# Substitutions in a nanobody against the RimO TRAM domain

The target was the TRAM domain of RimO, the ribosomal protein uS12 methylthiotransferase from Bacteroides fragilis: ASKVGQKMKVIIDRIEGEYYIGRTEFDSPEVDPEVLIRCEGDNLMIGNFYQVQVIDSDEFDLFGEII

The starting nanobody, numbered sequentially along its chain, was: QVQLQESGGGLVQAGGSLRLSCAVSGIAADRLIMYWYRQAPGKQRELVAIIARNGYLVYADSAKGRFTISRDNTKNTVYLQMDNLKPEDTAVYYCNAVLRRRPYWGQGTQVTVSS

The two are predicted to dock like this:
């Protein structure tokens, strides 16, 4: 089932390249997909939660945008 | 190798329309998350629109109701239709593609809207 279009609360763990990397409040970091959020003028803080809309997904990752 | 080429920019009067094109080579465009960004002089680059691999669409508030992103798989091209243009839309417009986690950028196309 696709999570595309869903809104979720995401904690930011780190930055890699042009992405903030996070995980949802419902997920375990060991087993659940990472959430990738483009770095585009937003100054997201590592360790903070943000509201994120899922825009795309694949087998390993969710792609999101800050709402 | 994935390559992106923007075209369709130019000078247009306020209230006018332009259609930007982002020609994709090296991969089918529907395998990519495709973005349009813009950057005006002295300003930060800002998101305009997204088309996801399955066709899900996102628009920035500044674009809603006036701009339409679309993809033509037979031409392997993503478009940005811009209607009711305003001087504040003046910027270099960039297409950007993401394959897995890797971004690819076009060179940009200038859009200038005169009053």
């Amino acid at each position: 089932a696709s999570k595309v279009g869903q809104k979720m609360k995401v904690i930011i763990d780190r930055i890699e390249g042009e992405y903030y990397i996070g995980r949802t409040e419902f997920d375990s970091p060991e087993v659940d997909p990472e959430v990738l959020i483009r770095c585009e003028g937003d100054n997201l803080m590592i360790g903070n939660f943000y509201q994120v809309q899922v825009i795309d997904s694949d087998e390993f990752d969710l792609f999101g945008e800050i709402i | 190798q994935v390559q992106l080429q923007e075209s369709g920019g130019g000078l247009v009067q306020a209230g006018g329309s332009l259609r930007l094109s982002c020609a994709v080579s090296g991969i089918a465009a529907d395998r990519l998350i495709m973005y349009w960004y813009r950057q005006a002089p002295g300003k930060q680059r800002e998101l305009v629109a997204i088309i996801a691999r399955n066709g899900y669409l996102v628009y920035a508030d500044s674009a809603k109701g006036r701009f339409t992103i679309s993809r033509d798989n037979t031409k392997n091209t993503v478009y940005l239709q811009m209607d009711n243009l305003k001087p504040e839309d003046t910027a270099v417009y960039y297409c950007n593609a993401v394959l897995r986690r890797r971004p690819y950028w076009g060179q940009g196309t200038q859009v200038t809207v005169s009053s």

The site consisted of β-strands and adjoining loops. It was rich in acidic residues, including E16, E18, E34, E40, D56, D61 and E65, interspersed with R38 and the larger hydrophobic or aromatic side chains of Y19, L36, I55 and F63. All structures and binding effects described here were computed, not measured.

## Trial 1: R53K

The R53K variant seemed, by prediction, to bind about as strongly as the starting design, which remained the working design. In CDR2, arginine had formed salt bridges with target D56 and D58 and hydrogen bonds involving D56 and the S57 backbone. Lysine kept all but the D58 bridge, suggesting that this contact mattered little.

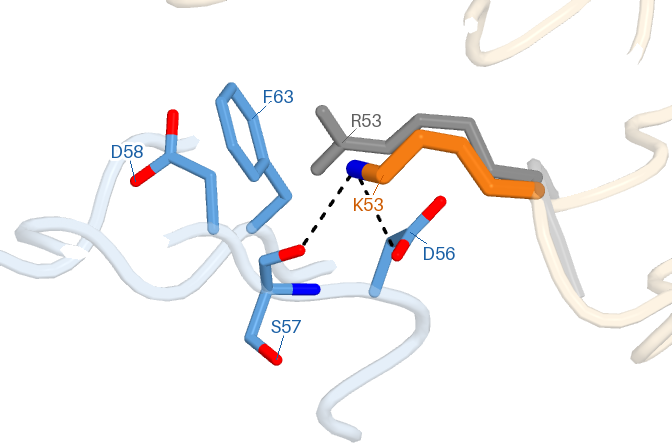
R53K near target D56, S57 and D58, with the old side chain gray, the new one orange and target residues blue. The close-ups each come from a single predicted structure, whose polar contacts are dashed; some don't hold up in repeat predictions, and the text doesn't count them.

## Trial 2: A52N/R102L

With A52N/R102L, the predicted grip on the target tightened, and both substitutions were carried forward. Asparagine in CDR2 retained alanine's contact with target D56 and added a hydrogen bond to the target's I55 backbone. Neither residue at CDR3 position 102 made a steady contact, although neighboring R101 gained a backbone hydrogen bond to target Y19. Their separate contributions could not be resolved.

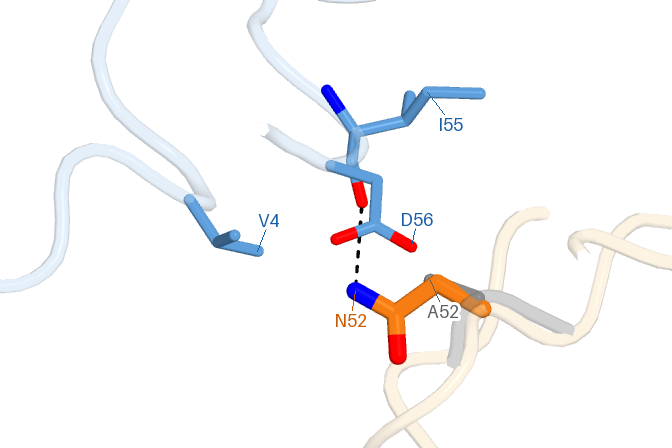
A52N beside target V4, I55 and D56.

## Trial 3: N96S

N96S improved predicted binding and joined the working design. At the base of CDR3, both asparagine and serine hydrogen-bonded to target R38. The differences lay in the framework: R45 gained a salt bridge to target E40, Y37 lost its hydrogen bond there, and L47 met target E65. The smaller serine may have allowed a closer fit.

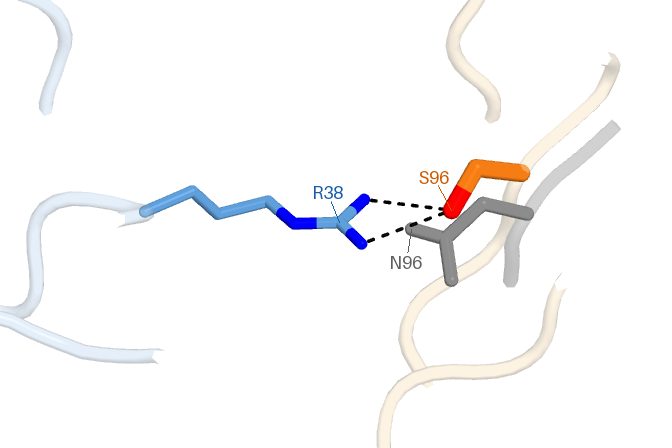
N96S beside target R38.

## Trial 4: V98T

For V98T, computed affinity improved, and the substitution was kept. This CDR3 valine had rested against target R38 and F63. Threonine, similar in shape but carrying a hydroxyl, stayed against F63 and hydrogen-bonded to target Y19 and R38. The backbones of binder A97 and L102 also gained hydrogen bonds to R38 and Y19, respectively, though R101 lost its bond to Y19. The pocket appeared to suit a small, partly polar residue.

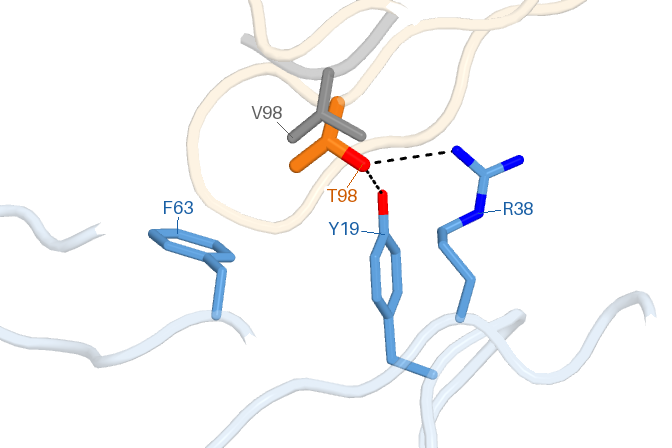
V98T among target Y19, R38 and F63.

## Trial 5: I50Y

The prediction for I50Y was a large reduction in binding, so it was dropped. In CDR2, isoleucine had lain against target I55 and E65; tyrosine touched only I55. The backbone bond from binder A97 to target R38 also disappeared, suggesting that the ring disturbed the fit beyond its own neighborhood.

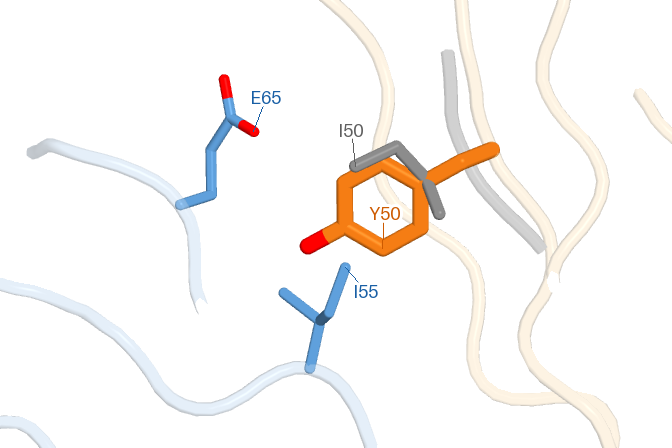
I50Y beside target I55 and E65.

## Trial 6: A97R

The A97R variant appeared to bind far less strongly in the model and was set aside. The CDR3 alanine had hydrogen-bonded to target R38 through its backbone, whereas arginine scarcely reached that residue. Binder L102 lost its bond to target Y19 too. A long, charged side chain probably distorted this part of the loop.

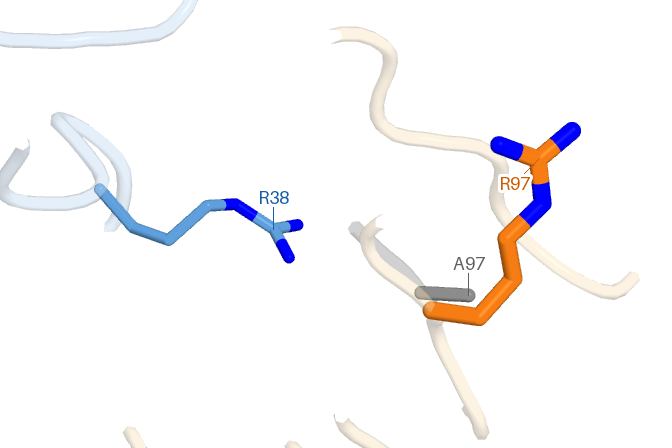
A97R near target R38.

## Trial 7: T98I

T98I loosened the predicted grip, and threonine stayed. Isoleucine made nonpolar contact with target Y19, R38 and F63 but could not supply threonine's hydrogen bonds. The binder's A97 backbone bond and R45 salt bridge went as well, despite some new framework contacts. Like the earlier valine, isoleucine pointed to the value of the hydroxyl.

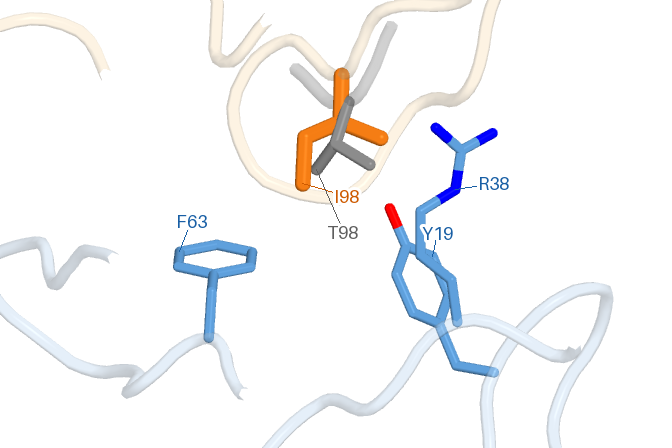
T98I among target Y19, R38 and F63.

## Trial 8: I33T

I33T worsened modelled binding and was not kept. In CDR1, isoleucine had leaned on target D56 and F63. Threonine exchanged those contacts for a hydrogen bond to D56, while binder R45 and W105 lost contact with target E40. Here a polar bond was apparently a poor trade for hydrophobic coverage of the F63 ring.

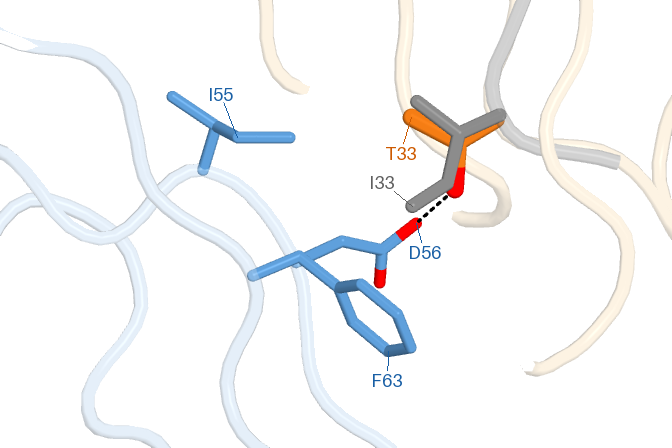
I33T beside target I55, D56 and F63.

## Trial 9: I50W

With I50W, computed affinity fell sharply, and isoleucine remained. Tryptophan preserved the contacts with target I55 and E65, reached target G64 and hydrogen-bonded to E65. Yet, as with tyrosine, the bond between binder A97 and target R38 was lost. Both rings seemed too bulky for the surrounding interface, whatever they gained locally.

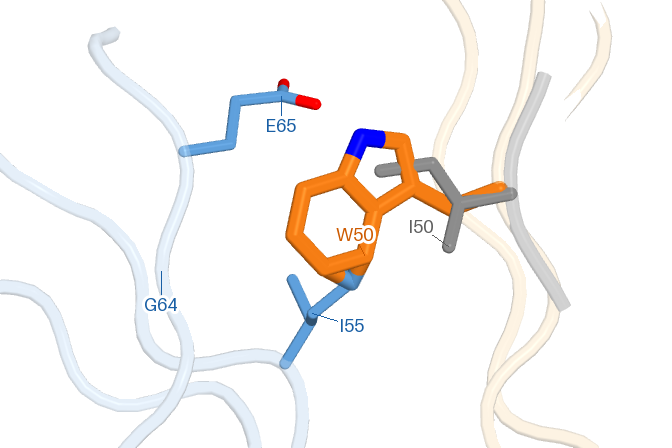
I50W against target I55, G64 and E65.

## Trial 10: Y56F

Y56F made essentially no difference to predicted binding, so the working design kept tyrosine. This CDR2 ring had covered target V4, G5 and I55, with a hydrogen bond to target Q53. Phenylalanine covered the same patch and touched Q53 without bonding to it. The hydroxyl therefore looked dispensable.

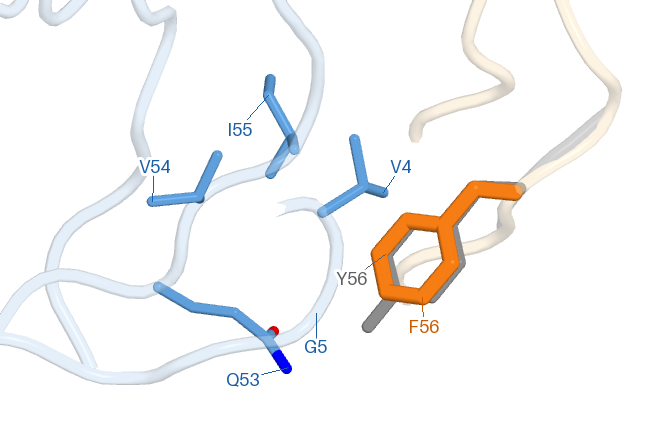
Y56F over target V4, G5, Q53 and I55.

## Trial 11: I33R/Y56L

The I33R/Y56L variant seemed, computationally, to bind far less strongly and was discarded. It put a charge where CDR1 isoleucine had met target D56 and F63, and removed the CDR2 ring lying over target V4, G5 and I55. The variant could not be placed reliably on the target, so its contacts offered no explanation, and neither substitution could be singled out.

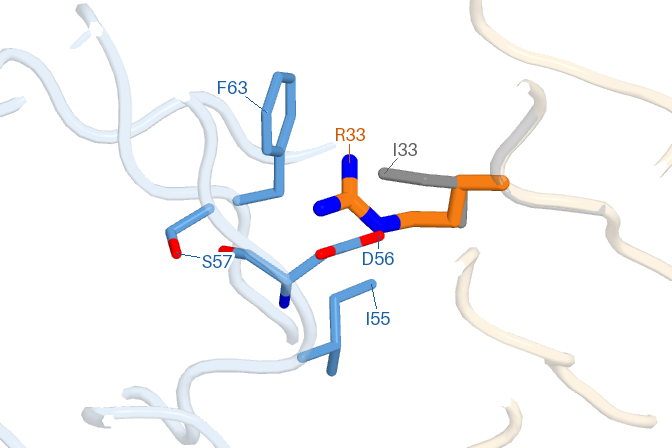
I33R near target I55, D56, S57 and F63, with the variant laid onto the earlier design's pose.

## Trial 12: Y56N/R100P

The modelled grip slackened with Y56N/R100P, and neither substitution was retained. Asparagine kept only the target V4 contact from tyrosine's patch. In CDR3, proline settled against target F63, which arginine had only grazed. Loss of the ring was a plausible cause, but proline's constraint on the loop could also have contributed.

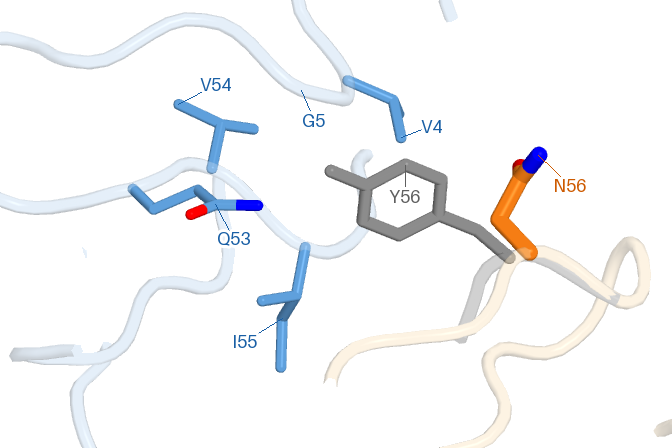
Y56N near target V4, G5, Q53 and I55.

## Trial 13: P103E

P103E greatly worsened predicted binding and was rejected. Late in CDR3, proline had nestled against target E18 and Y19. Glutamate formed a salt bridge with target R38 but brought negative charge close to E18 and left Y19. Binder A97 and T98 lost their hydrogen bonds to R38, and W105 its bond to E18, so the new bridge apparently came at the expense of an existing network.

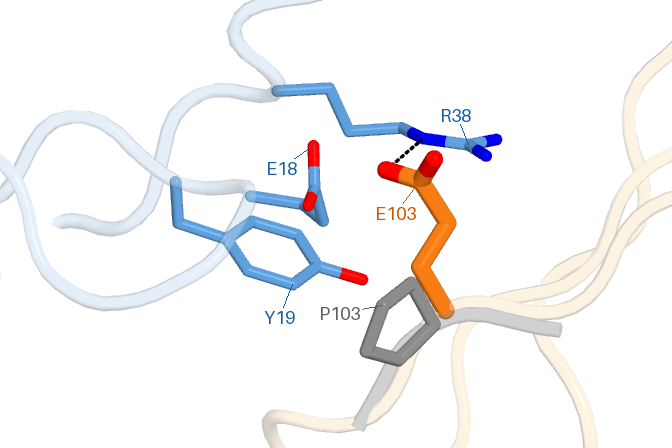
P103E among target E18, Y19 and R38.

## Trial 14: S96P

For S96P, computed affinity dropped steeply, and serine was retained. Proline had no hydroxyl to continue the hydrogen bond to target R38 and made only glancing contact. Since both serine and asparagine had made that bond, a polar group seemed important, although proline may also have strained the strand leading into CDR3.

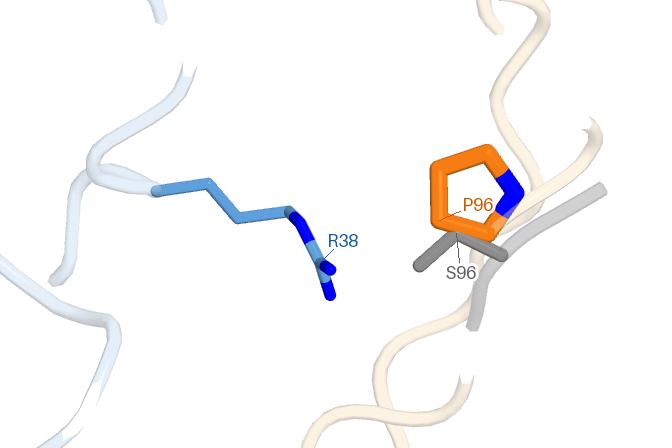
S96P beside target R38.

## Trial 15: R101Y

The prediction for R101Y was reduced binding, leaving the working design unchanged. This CDR3 arginine had formed salt bridges with target E16, E34 and D61, despite lying near target R14. Tyrosine kept the contact with target L36 and hydrogen-bonded to D61, but a neutral ring was presumably a poorer match for the acidic cluster.

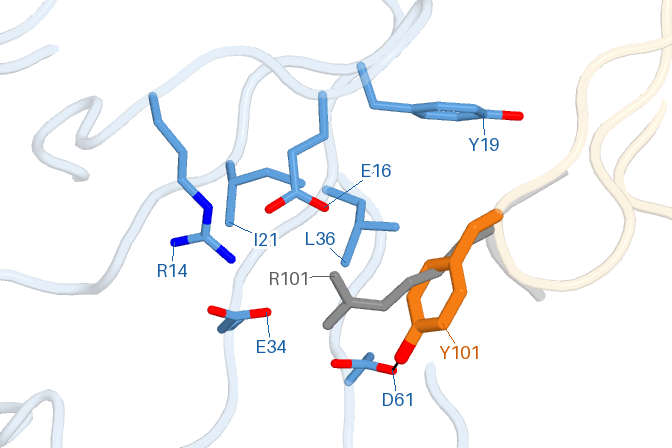
R101Y among target R14, E16, E34, L36 and D61.

## Trial 16: P103K

The P103K variant appeared far weaker in the model and was not adopted. Lysine formed salt bridges with target E18 and E40, but sat close to the positive target R38 and gave up proline's Y19 contact. The binder's R45 salt bridge and A97 backbone bond were lost. With both charges faring badly, proline's compact shape and rigidity looked like the useful properties.

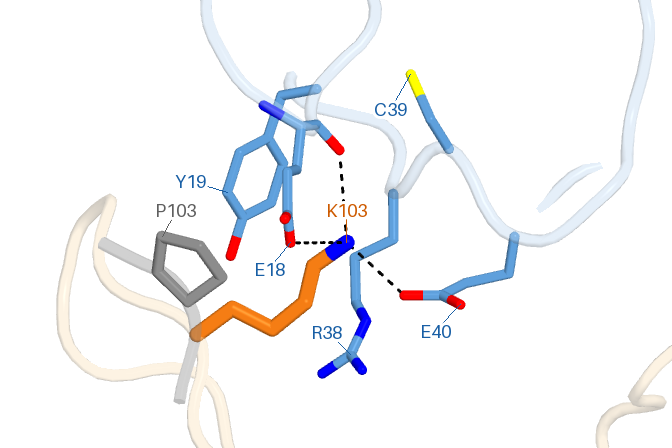
P103K among target E18, Y19, R38 and E40.

## Trial 17: R53Y/T98V

R53Y/T98V loosened the predicted grip considerably, and the pair was dropped. Tyrosine merely rested on target D56, without arginine's salt bridge or hydrogen bonds. Valine touched target R38 but lost threonine's bonds to R38 and Y19, and the binder's A97 and L102 backbone bonds vanished. Valine had already fared worse than threonine, so how much R53Y added to the loss remained uncertain.

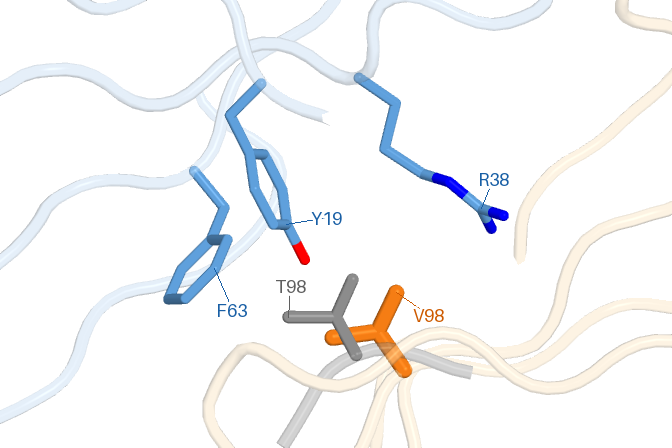
T98V among target Y19, R38 and F63.

## Trial 18: R101E

R101E worsened predicted binding, and arginine stayed. Glutamate still touched target L36, but the salt bridges gave way to like-charge proximity with target E16 and D61. Together with tyrosine, this suggested that the pocket preferred a positive charge and that the L36 contact alone did not make up for losing it.

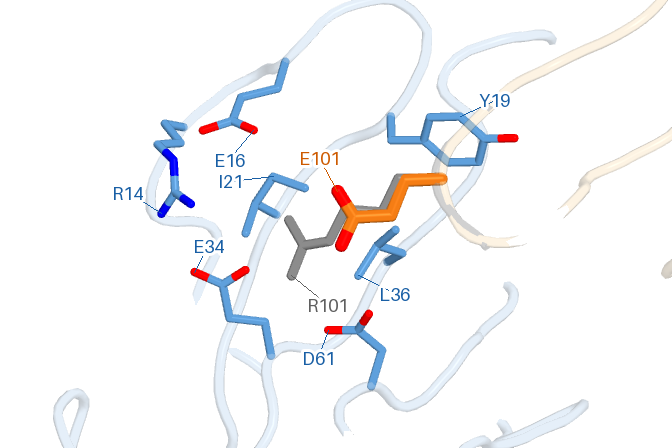
R101E among target R14, E16, E34, L36 and D61.

## What the target wants from a binder

The best design overall carried A52N/N96S/V98T/R102L. It had a confidently modelled interface and was predicted to bind far better than the starting nanobody.

Its sequence was: QVQLQESGGGLVQAGGSLRLSCAVSGIAADRLIMYWYRQAPGKQRELVAIINRNGYLVYADSAKGRFTISRDNTKNTVYLQMDNLKPEDTAVYYCSATLRRLPYWGQGTQVTVSS

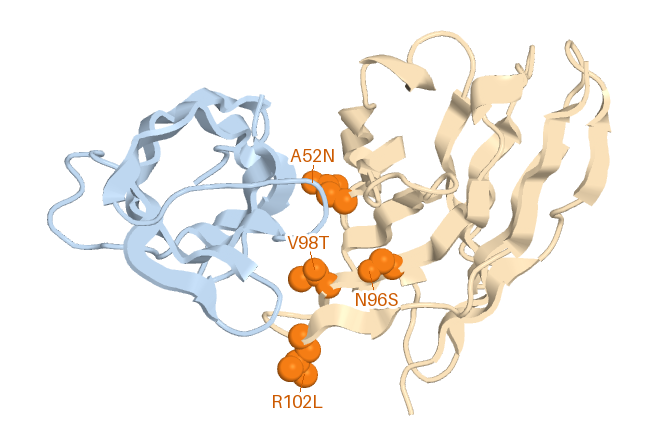
The final complex, with the target pale blue, the binder pale orange and side chains that differ from the start shown as orange spheres.

The predictions favored small CDR3 residues around target R38 and Y19: a hydroxyl at binder positions 96 and 98, alanine at 97 and proline at 103. The backbone bond from A97 to R38 was lost in many of the weaker variants. Positive residues were favored facing acidic patches, with binder R101 at target E16, E34 and D61, and arginine or lysine at binder position 53 beside target D56.

Elsewhere, the models favored isoleucine at binder position 33, against target F63, and at 50, against target I55. Either tyrosine or phenylalanine served at 56. Binder N52 added a bond to the target backbone, though its benefit was never separated from that of R102L.

The predictions argued against large rings at binder position 50, threonine at 33, proline at 96, arginine at 97, a purely hydrophobic residue at 98, loss of the positive charge at 101 and either charge at 103. New hydrogen bonds and salt bridges were favored only where the surrounding fit largely survived.